# Designing a minibinder against sigma-24

How do you cover a helical surface where greasy side chains sit right beside charged ones? Burying the former is favorable, while stripping water from the latter is costly unless they find polar partners. That is the problem at this site on RNA polymerase subunit sigma-24 from Amycolatopsis sp. BJA-103.

Target sequence: MKPVFEDFFRVELPRLIVFLVYQGAPSAAAEDAAQEAMVEAYRKWPEITTPRTWVRTVASRAWGRLLGSKGLPGELSNDAPHAAANAGPLEKVLQSEQHRDAIAAIQQLPARQRQVMAWTYDGFRPQEIAQILGITGDDVRANLYKARQTLRKTRGGAL

Starting 64-residue binder: MLERLFRLIYKFKRGGNIDEVEEELDEVEEEVDEEGDEDDDDADLMRMLIRSLRRMLREAREAQ

Predicted complex (target, then binder):
């Protein structure tokens, strides 16, 4: 049985924002894409059967639309991290130097590897990720292996 | 309060009056600030939504 939407929102919004940041979204864009996905999830809540997958898919599409409209980074890049001393969900995660370093390292990976890592960190299993992304389980495992090798070389294997 | 914020965001996205949306957002933000403790996780989530809607409102005004 699904939780009530408000409980789902409280648990999943911070995770969804971080999920997009791992894939390269700036903080304001991640917040905006996550908000869009959650507003749509609220509207369609009775119809959604796999809400964790659903919001991540919708937020990823919203972020993809922002990428497709490239050339307007000034409108989205004026988010001041220092002003976020007023804590938000993302800023609590970013208070840890280990999390900041992990995000930077993952953002350097090829896009498919970042994608697979982001889903994995949110607790999805390789077979689930394969179904969601439309690739084979072996492809998922290969991307995870490559990502972890690269991160080990960069960070001494701590990731 | 969360439901009110979602309805307000939806109203804006459907072409609601920018001044009316901003006025109601101001009221909501005051209530969050009065009710919220600094360590209140719900208040932090609501402030994130408020911040996101204010960015949208600012962009909409600049497009006028």
């Amino acid at each position: 049985m699904k939780p009530v939407f408000e409980d789902f929102f409280r648990v999943e919004l911070p995770r969804l924002i971080v999920f997009l940041v791992y894939q390269g979204a700036p903080s304001a864009a991640a917040e905006d894409a996550a908000q869009e996905a959650m507003v749509e999830a609220y509207r369609k809540w009775p119809e959604i059967t796999t809400p964790r997958t659903w919001v991540r898919t919708v937020a990823s599409r919203a972020w993809g639309r922002l990428l497709g409209s490239k050339g307007l980074p000034g409108e989205l890049s004026n988010d001041a991290p220092h002003a976020a001393a007023n804590a938000g969900p993302l800023e609590k995660v970013l208070q840890s130097e280990q999390h900041r370093d992990a995000i930077a390292a993952i953002q350097q990976l090829p896009a498919r590897q970042r994608q697979v890592m982001a889903w994995t960190y949110d607790g999805f299993r390789p077979q689930e990720i394969a179904q969601i992304l439309g690739i084979t389980g072996d492809d998922v495992r290969a991307n995870l292996y490559k990502a972890r090798q690269t991160l080990r070389k960069t960070r001494g294997g701590a990731l | 309060m969360l439901e009110r914020l979602f309805r307000l965001i939806y109203k804006f996205k459907r072409g609601g009056n920018i001044d009316e949306v901003e006025e109601e957002l101001d009221e909501v933000e005051e209530e969050v600030d009065e009710e919220g403790d600094e360590d209140d996780d719900d208040a932090d989530l609501m402030r994130m939504l408020i911040r996101s809607l204010r960015r949208m409102l600012r962009e909409a005004r600049e497009a006028q």

All structures and binding effects here are computed, and it would take experiments to confirm them. Each round changes the parent sequence, meaning the best design so far.

## Round 1: L2D

The predicted effect of L2D on binding, judged against the parent sequence, is a reduction. Binder Leu2, in helix 1, rests against target Glu6 and Phe9, whereas aspartate holds no lasting contact. A short acid probably suits neither an aromatic ring nor another carboxylate. Leucine stays.

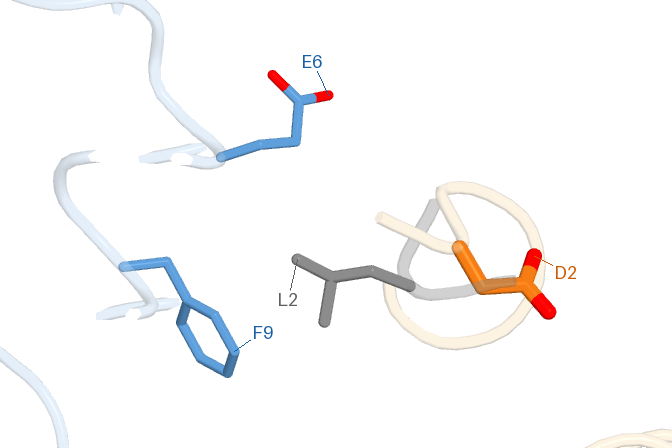
L2D beside target Glu6 and Phe9, with the old side chain gray, the new one orange and target residues blue. Here and below, any dashes link polar atoms that lie close in one sampled model; the text counts only contacts that most of the models share.

## Round 2: L2M+I9D+M56Q

For this variant, predicted affinity relative to the parent sequence falls. Binder Met2 adds target Phe5, Asp9 in helix 1 keeps target Val39 but loses Gln35, and position 56 in helix 3 still only grazes target Gln35. Putting a charge against valine is a plausible cost, though it isn't tested alone. All three changes are dropped.

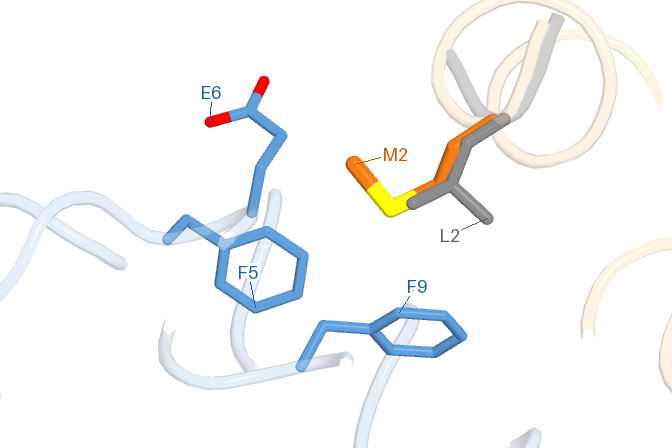
L2M beside target Phe5, Glu6 and Phe9.

## Round 3: L45M

With L45M, modelled binding goes up. This helix 3 position keeps target Phe9, Arg10 and Pro14 while trading Pro89 for Leu13. Binder Arg51 also gains a hydrogen bond to the backbone of target Ala87. Flexible, unbranched methionine may fit this largely nonpolar patch better, and it joins the parent sequence.

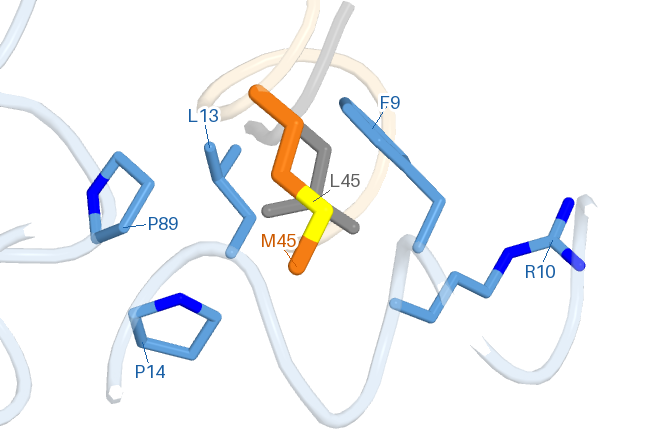
L45M among target Phe9, Arg10, Leu13, Pro14 and Pro89.

## Round 4: D42M

The computed effect of D42M is an improvement in binding. Binder Asp42, in helix 3, forms a salt bridge with target Arg10; methionine instead lies against target Glu6, Phe9 and Arg10. Binder Asp39 takes over the bridge, so the design seems to gain nonpolar contact while keeping the arginine paired. Met42 is kept.

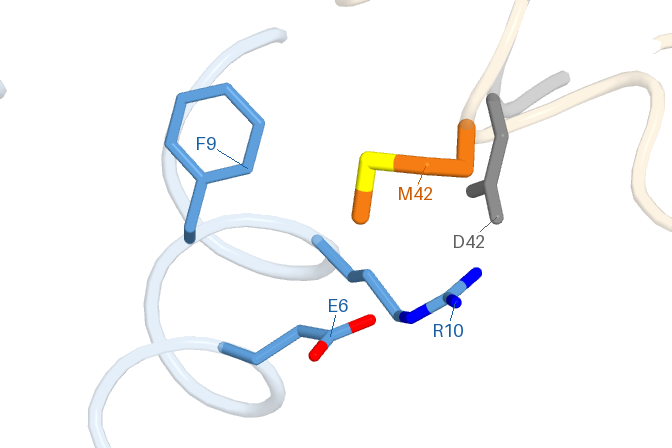
D42M beside target Glu6, Phe9 and Arg10.

## Round 5: L49I+R51K+M56L

For this helix 3 variant, expected affinity falls sharply. Binder Ile49 retains target Phe9 and Gln35, but Lys51 lacks arginine's salt bridge to target Glu31, and Leu56 makes no consistent contact. Binder Arg55 loses its bridge to that glutamate too. Lost charge pairing may explain the drop, although no single change can be blamed. None is kept.

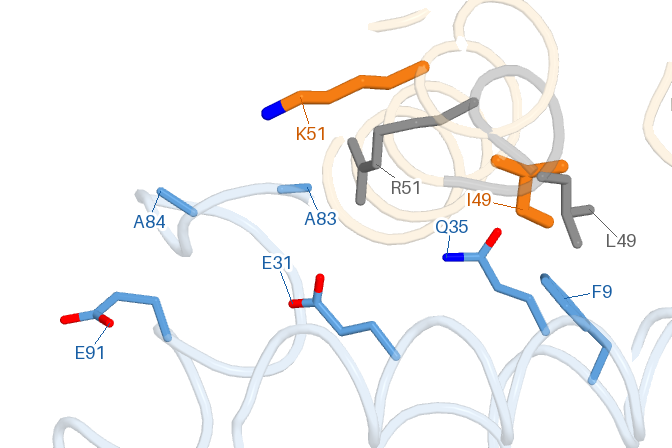
L49I+R51K with nearby target residues including Phe9, Glu31 and Gln35.

## Round 6: E3K

With E3K, predicted binding stays put. Binder Glu3, in helix 1, hydrogen-bonds to target Tyr42; lysine loses the bond but still leans on the tyrosine. That suggests the bond contributes little on balance. The parent sequence keeps Glu3.

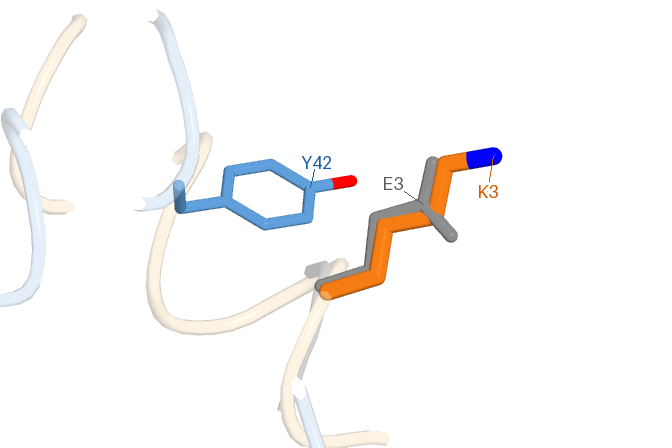
E3K beside target Tyr42.

## Round 7: L49M

The modelled effect of L49M on binding is neutral. Both side chains meet target Phe9 and Gln35, and the variant adds a backbone hydrogen bond to that glutamine without evident benefit. Leucine remains.

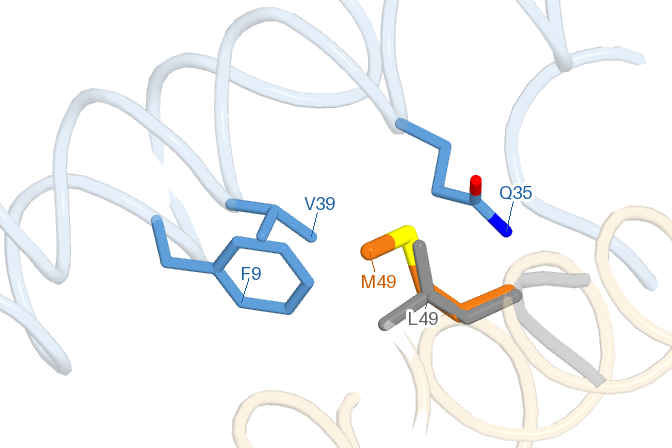
L49M near target Phe9, Gln35 and Val39.

## Round 8: L2I+I9Y+S52Y

For this variant, predicted affinity falls steeply. In the parent sequence, Leu2 touches target Phe5 and Phe9, Ile9 touches target Gln35 and Val39, and Ser52 in helix 3 hydrogen-bonds to target Asp32 and Gln35. The variant can't be placed reliably on the target, so crowding by the bulky tyrosines is only a guess. The changes are discarded.

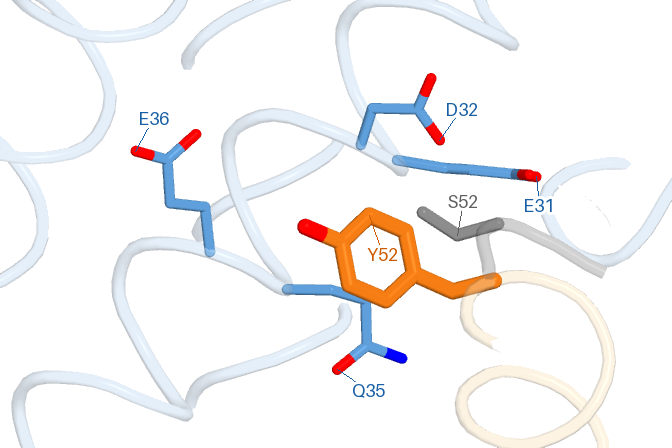
S52Y near target Glu31, Asp32, Gln35 and Glu36.

## Round 9: F6L+E38P+M48I

With these changes, computed binding goes up. Binder Leu6, in helix 1, keeps target Phe5, Val39 and Tyr42 but gives up Phe9 and Met38. Loop position 38 has no stable target contact before or after. In helix 3, Met48 touches target Glu31 and Pro89, whereas Ile48 reaches target Leu13, Ile17, Glu31 and Leu90.

That hydrophobic coverage may outweigh the lost salt bridges from binder Asp41 and Asp44 to target Lys92, and proline may stiffen the loop, but the credit can't be divided. Binder Asp40 also replaces Asp39 in pairing with target Arg10. All three changes carry forward.

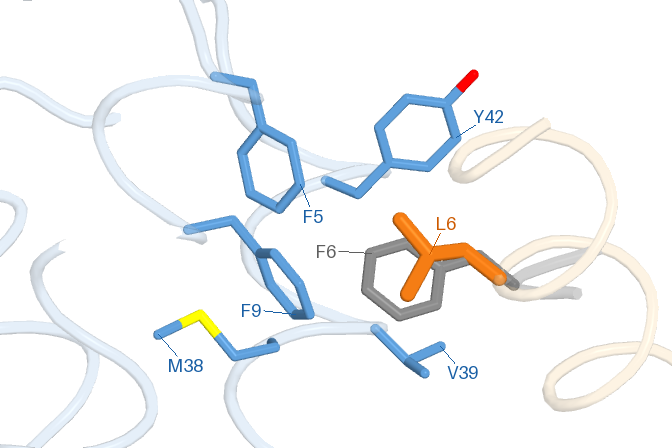
F6L among target Phe5, Phe9, Met38, Val39 and Tyr42.

## Round 10: R7E

The expected effect of R7E on binding is neutral. Binder Arg7, in helix 1, only brushes target Tyr42, while glutamate sits against it and makes a hydrogen bond. Competition from water may cancel the gain. Arginine stays.

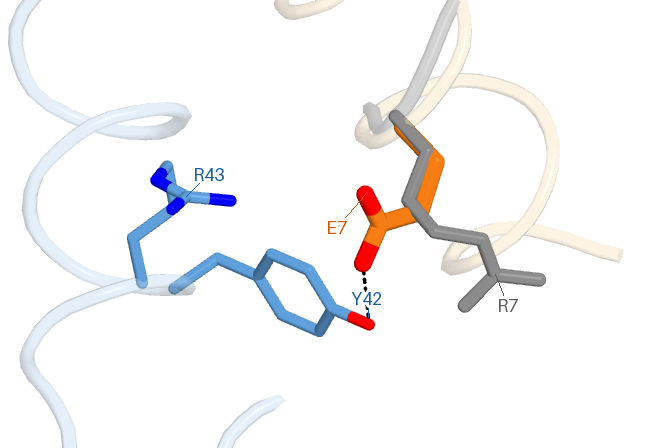
R7E beside target Tyr42 and Arg43.

## Round 11: L6F+M42I+M45I

For this variant, modelled affinity falls a long way. Binder Phe6 regains target Phe9 and Met38, Ile42 loses target Glu6, and Ile45 keeps methionine's partners. These contacts don't explain so large a drop. Beta-branched isoleucines might fit poorly or destabilize helix 3 here, but their effect can't be separated from L6F. The parent sequence stands.

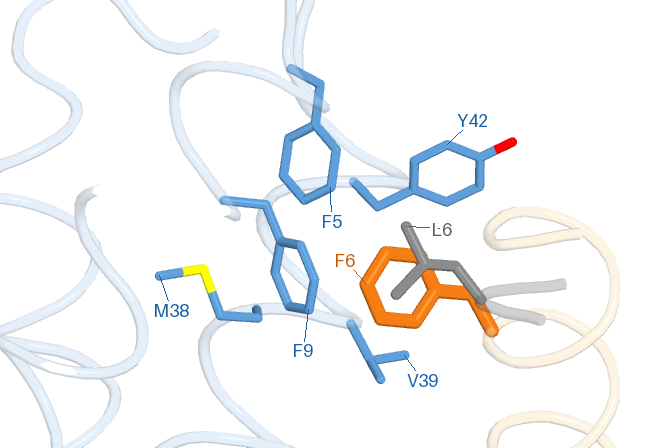
L6F among target Phe5, Phe9, Met38, Val39 and Tyr42.

## Round 12: D39G

With D39G, predicted binding holds steady. Neither residue at this loop position stays in touch with the target. Since binder Asp40 now pairs with target Arg10, there is probably little to lose. The change isn't adopted.

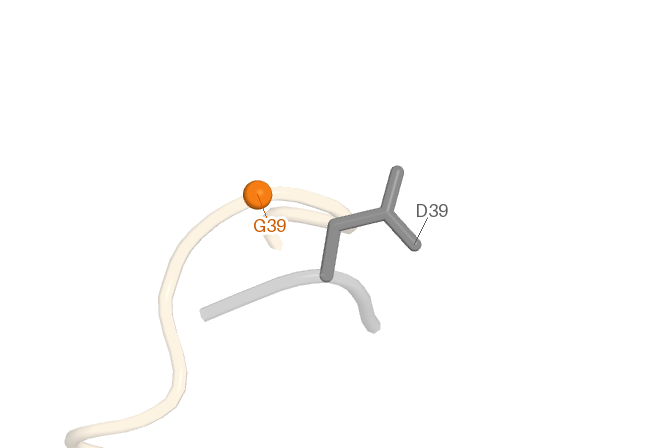
D39G, with no target residue close enough to draw.

## Round 13: L49M

For L49M in the updated parent sequence, computed affinity stays level. Both residues now touch target Leu13 as well as Phe9 and Gln35, and the added backbone hydrogen bond to that glutamine again brings no clear advantage. Either side chain appears to fill the space, and leucine remains.

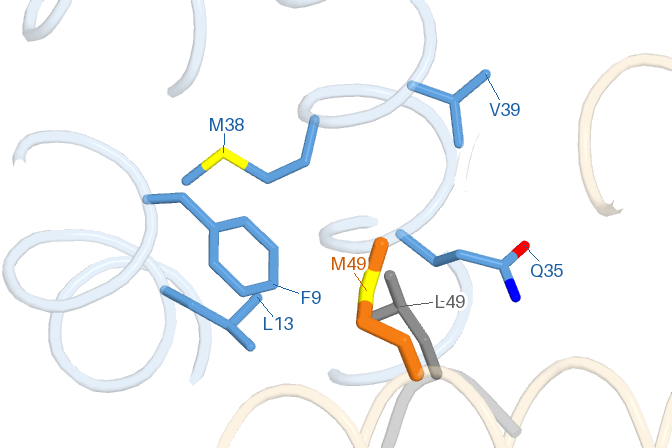
L49M among target Phe9, Leu13, Gln35, Met38 and Val39.

## Round 14: D44E

The predicted effect of D44E on binding is neutral. Binder Asp44, in helix 3, rests on target Pro89, which the longer glutamate merely skims. The contact looks peripheral, and aspartate stays.

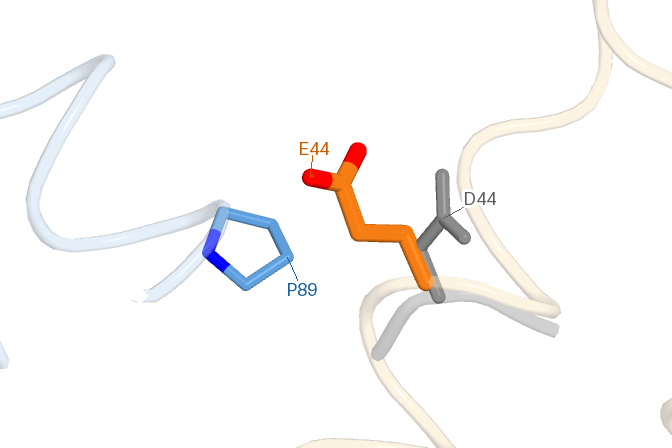
D44E beside target Pro89.

## Round 15: Y10H

With Y10H, modelled binding stays about the same. Binder Tyr10, in helix 1, contacts target Val39 and Arg43 and hydrogen-bonds to the arginine. Histidine loses the valine but preserves the arginine interactions, which may be what matters here. Tyrosine is retained.

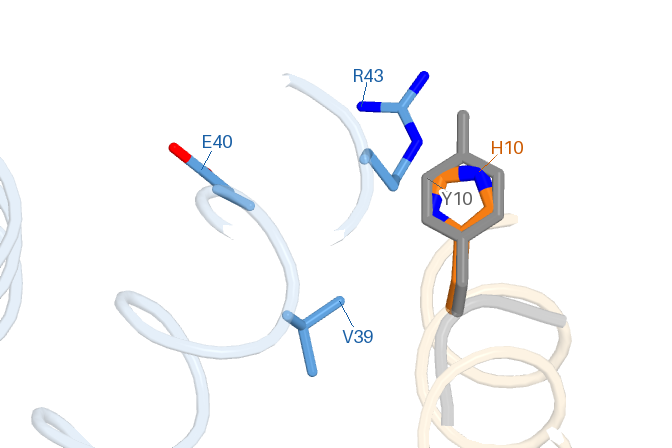
Y10H near target Val39, Glu40 and Arg43.

## Round 16: Y10F+R51N+S52R

The computed effect of these changes is a large reduction in binding. They remove binder Tyr10's hydroxyl, the Arg51 charge that pairs with target Glu31 and Glu91, and the small Ser52 that bonds to target Asp32 and Gln35. No trustworthy bound arrangement emerges, so disruption of this polar network remains an inference. None is kept.

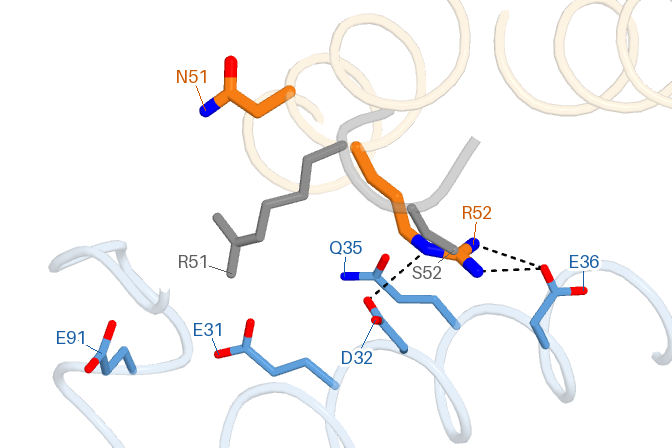
R51N+S52R near target Glu31, Asp32, Gln35, Glu36 and Glu91.

## What this target wants

The best design carries F6L+E38P+D42M+L45M+M48I and is predicted to bind far better than the start, with a confidently modelled interface.

Final sequence: MLERLLRLIYKFKRGGNIDEVEEELDEVEEEVDEEGDPDDDMADMMRILIRSLRRMLREAREAQ

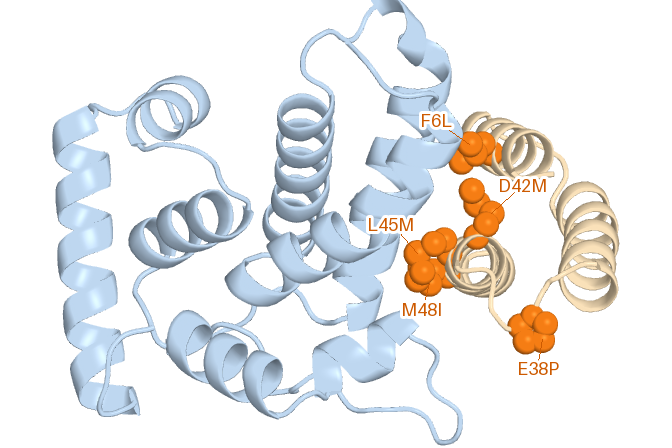
The final complex, with the target pale blue, the binder pale orange and side chains that differ from the start as orange spheres.

The predictions favor a nonpolar center on binder helix 3. Methionines at 42 and 45 cover the region around target Phe9, with a nearby binder acid satisfying target Arg10. Leucine or methionine serves at 49. Binder Ile48 reaches target Leu13, Ile17 and Leu90, though it is supported only together with binder Leu6 and Pro38.

On helix 1, they favor hydrophobic residues at 2, 6 and 9, facing target Phe5, Phe9, Val39 and Tyr42. Tyrosine or histidine at 10 can bond to target Arg43. Binder positions 3, 7, 39 and 44 tolerate the changes tried.

Facing the target's acidic Glu31, Asp32 and Glu91, the favored binder keeps Arg51, Arg55 and a small hydrogen-bonding Ser52. Avoid aspartate at 2. On the weaker evidence of combined changes, also be wary of acid or bulk at 9, isoleucines at 42 and 45, replacing Arg51, and large side chains at 52.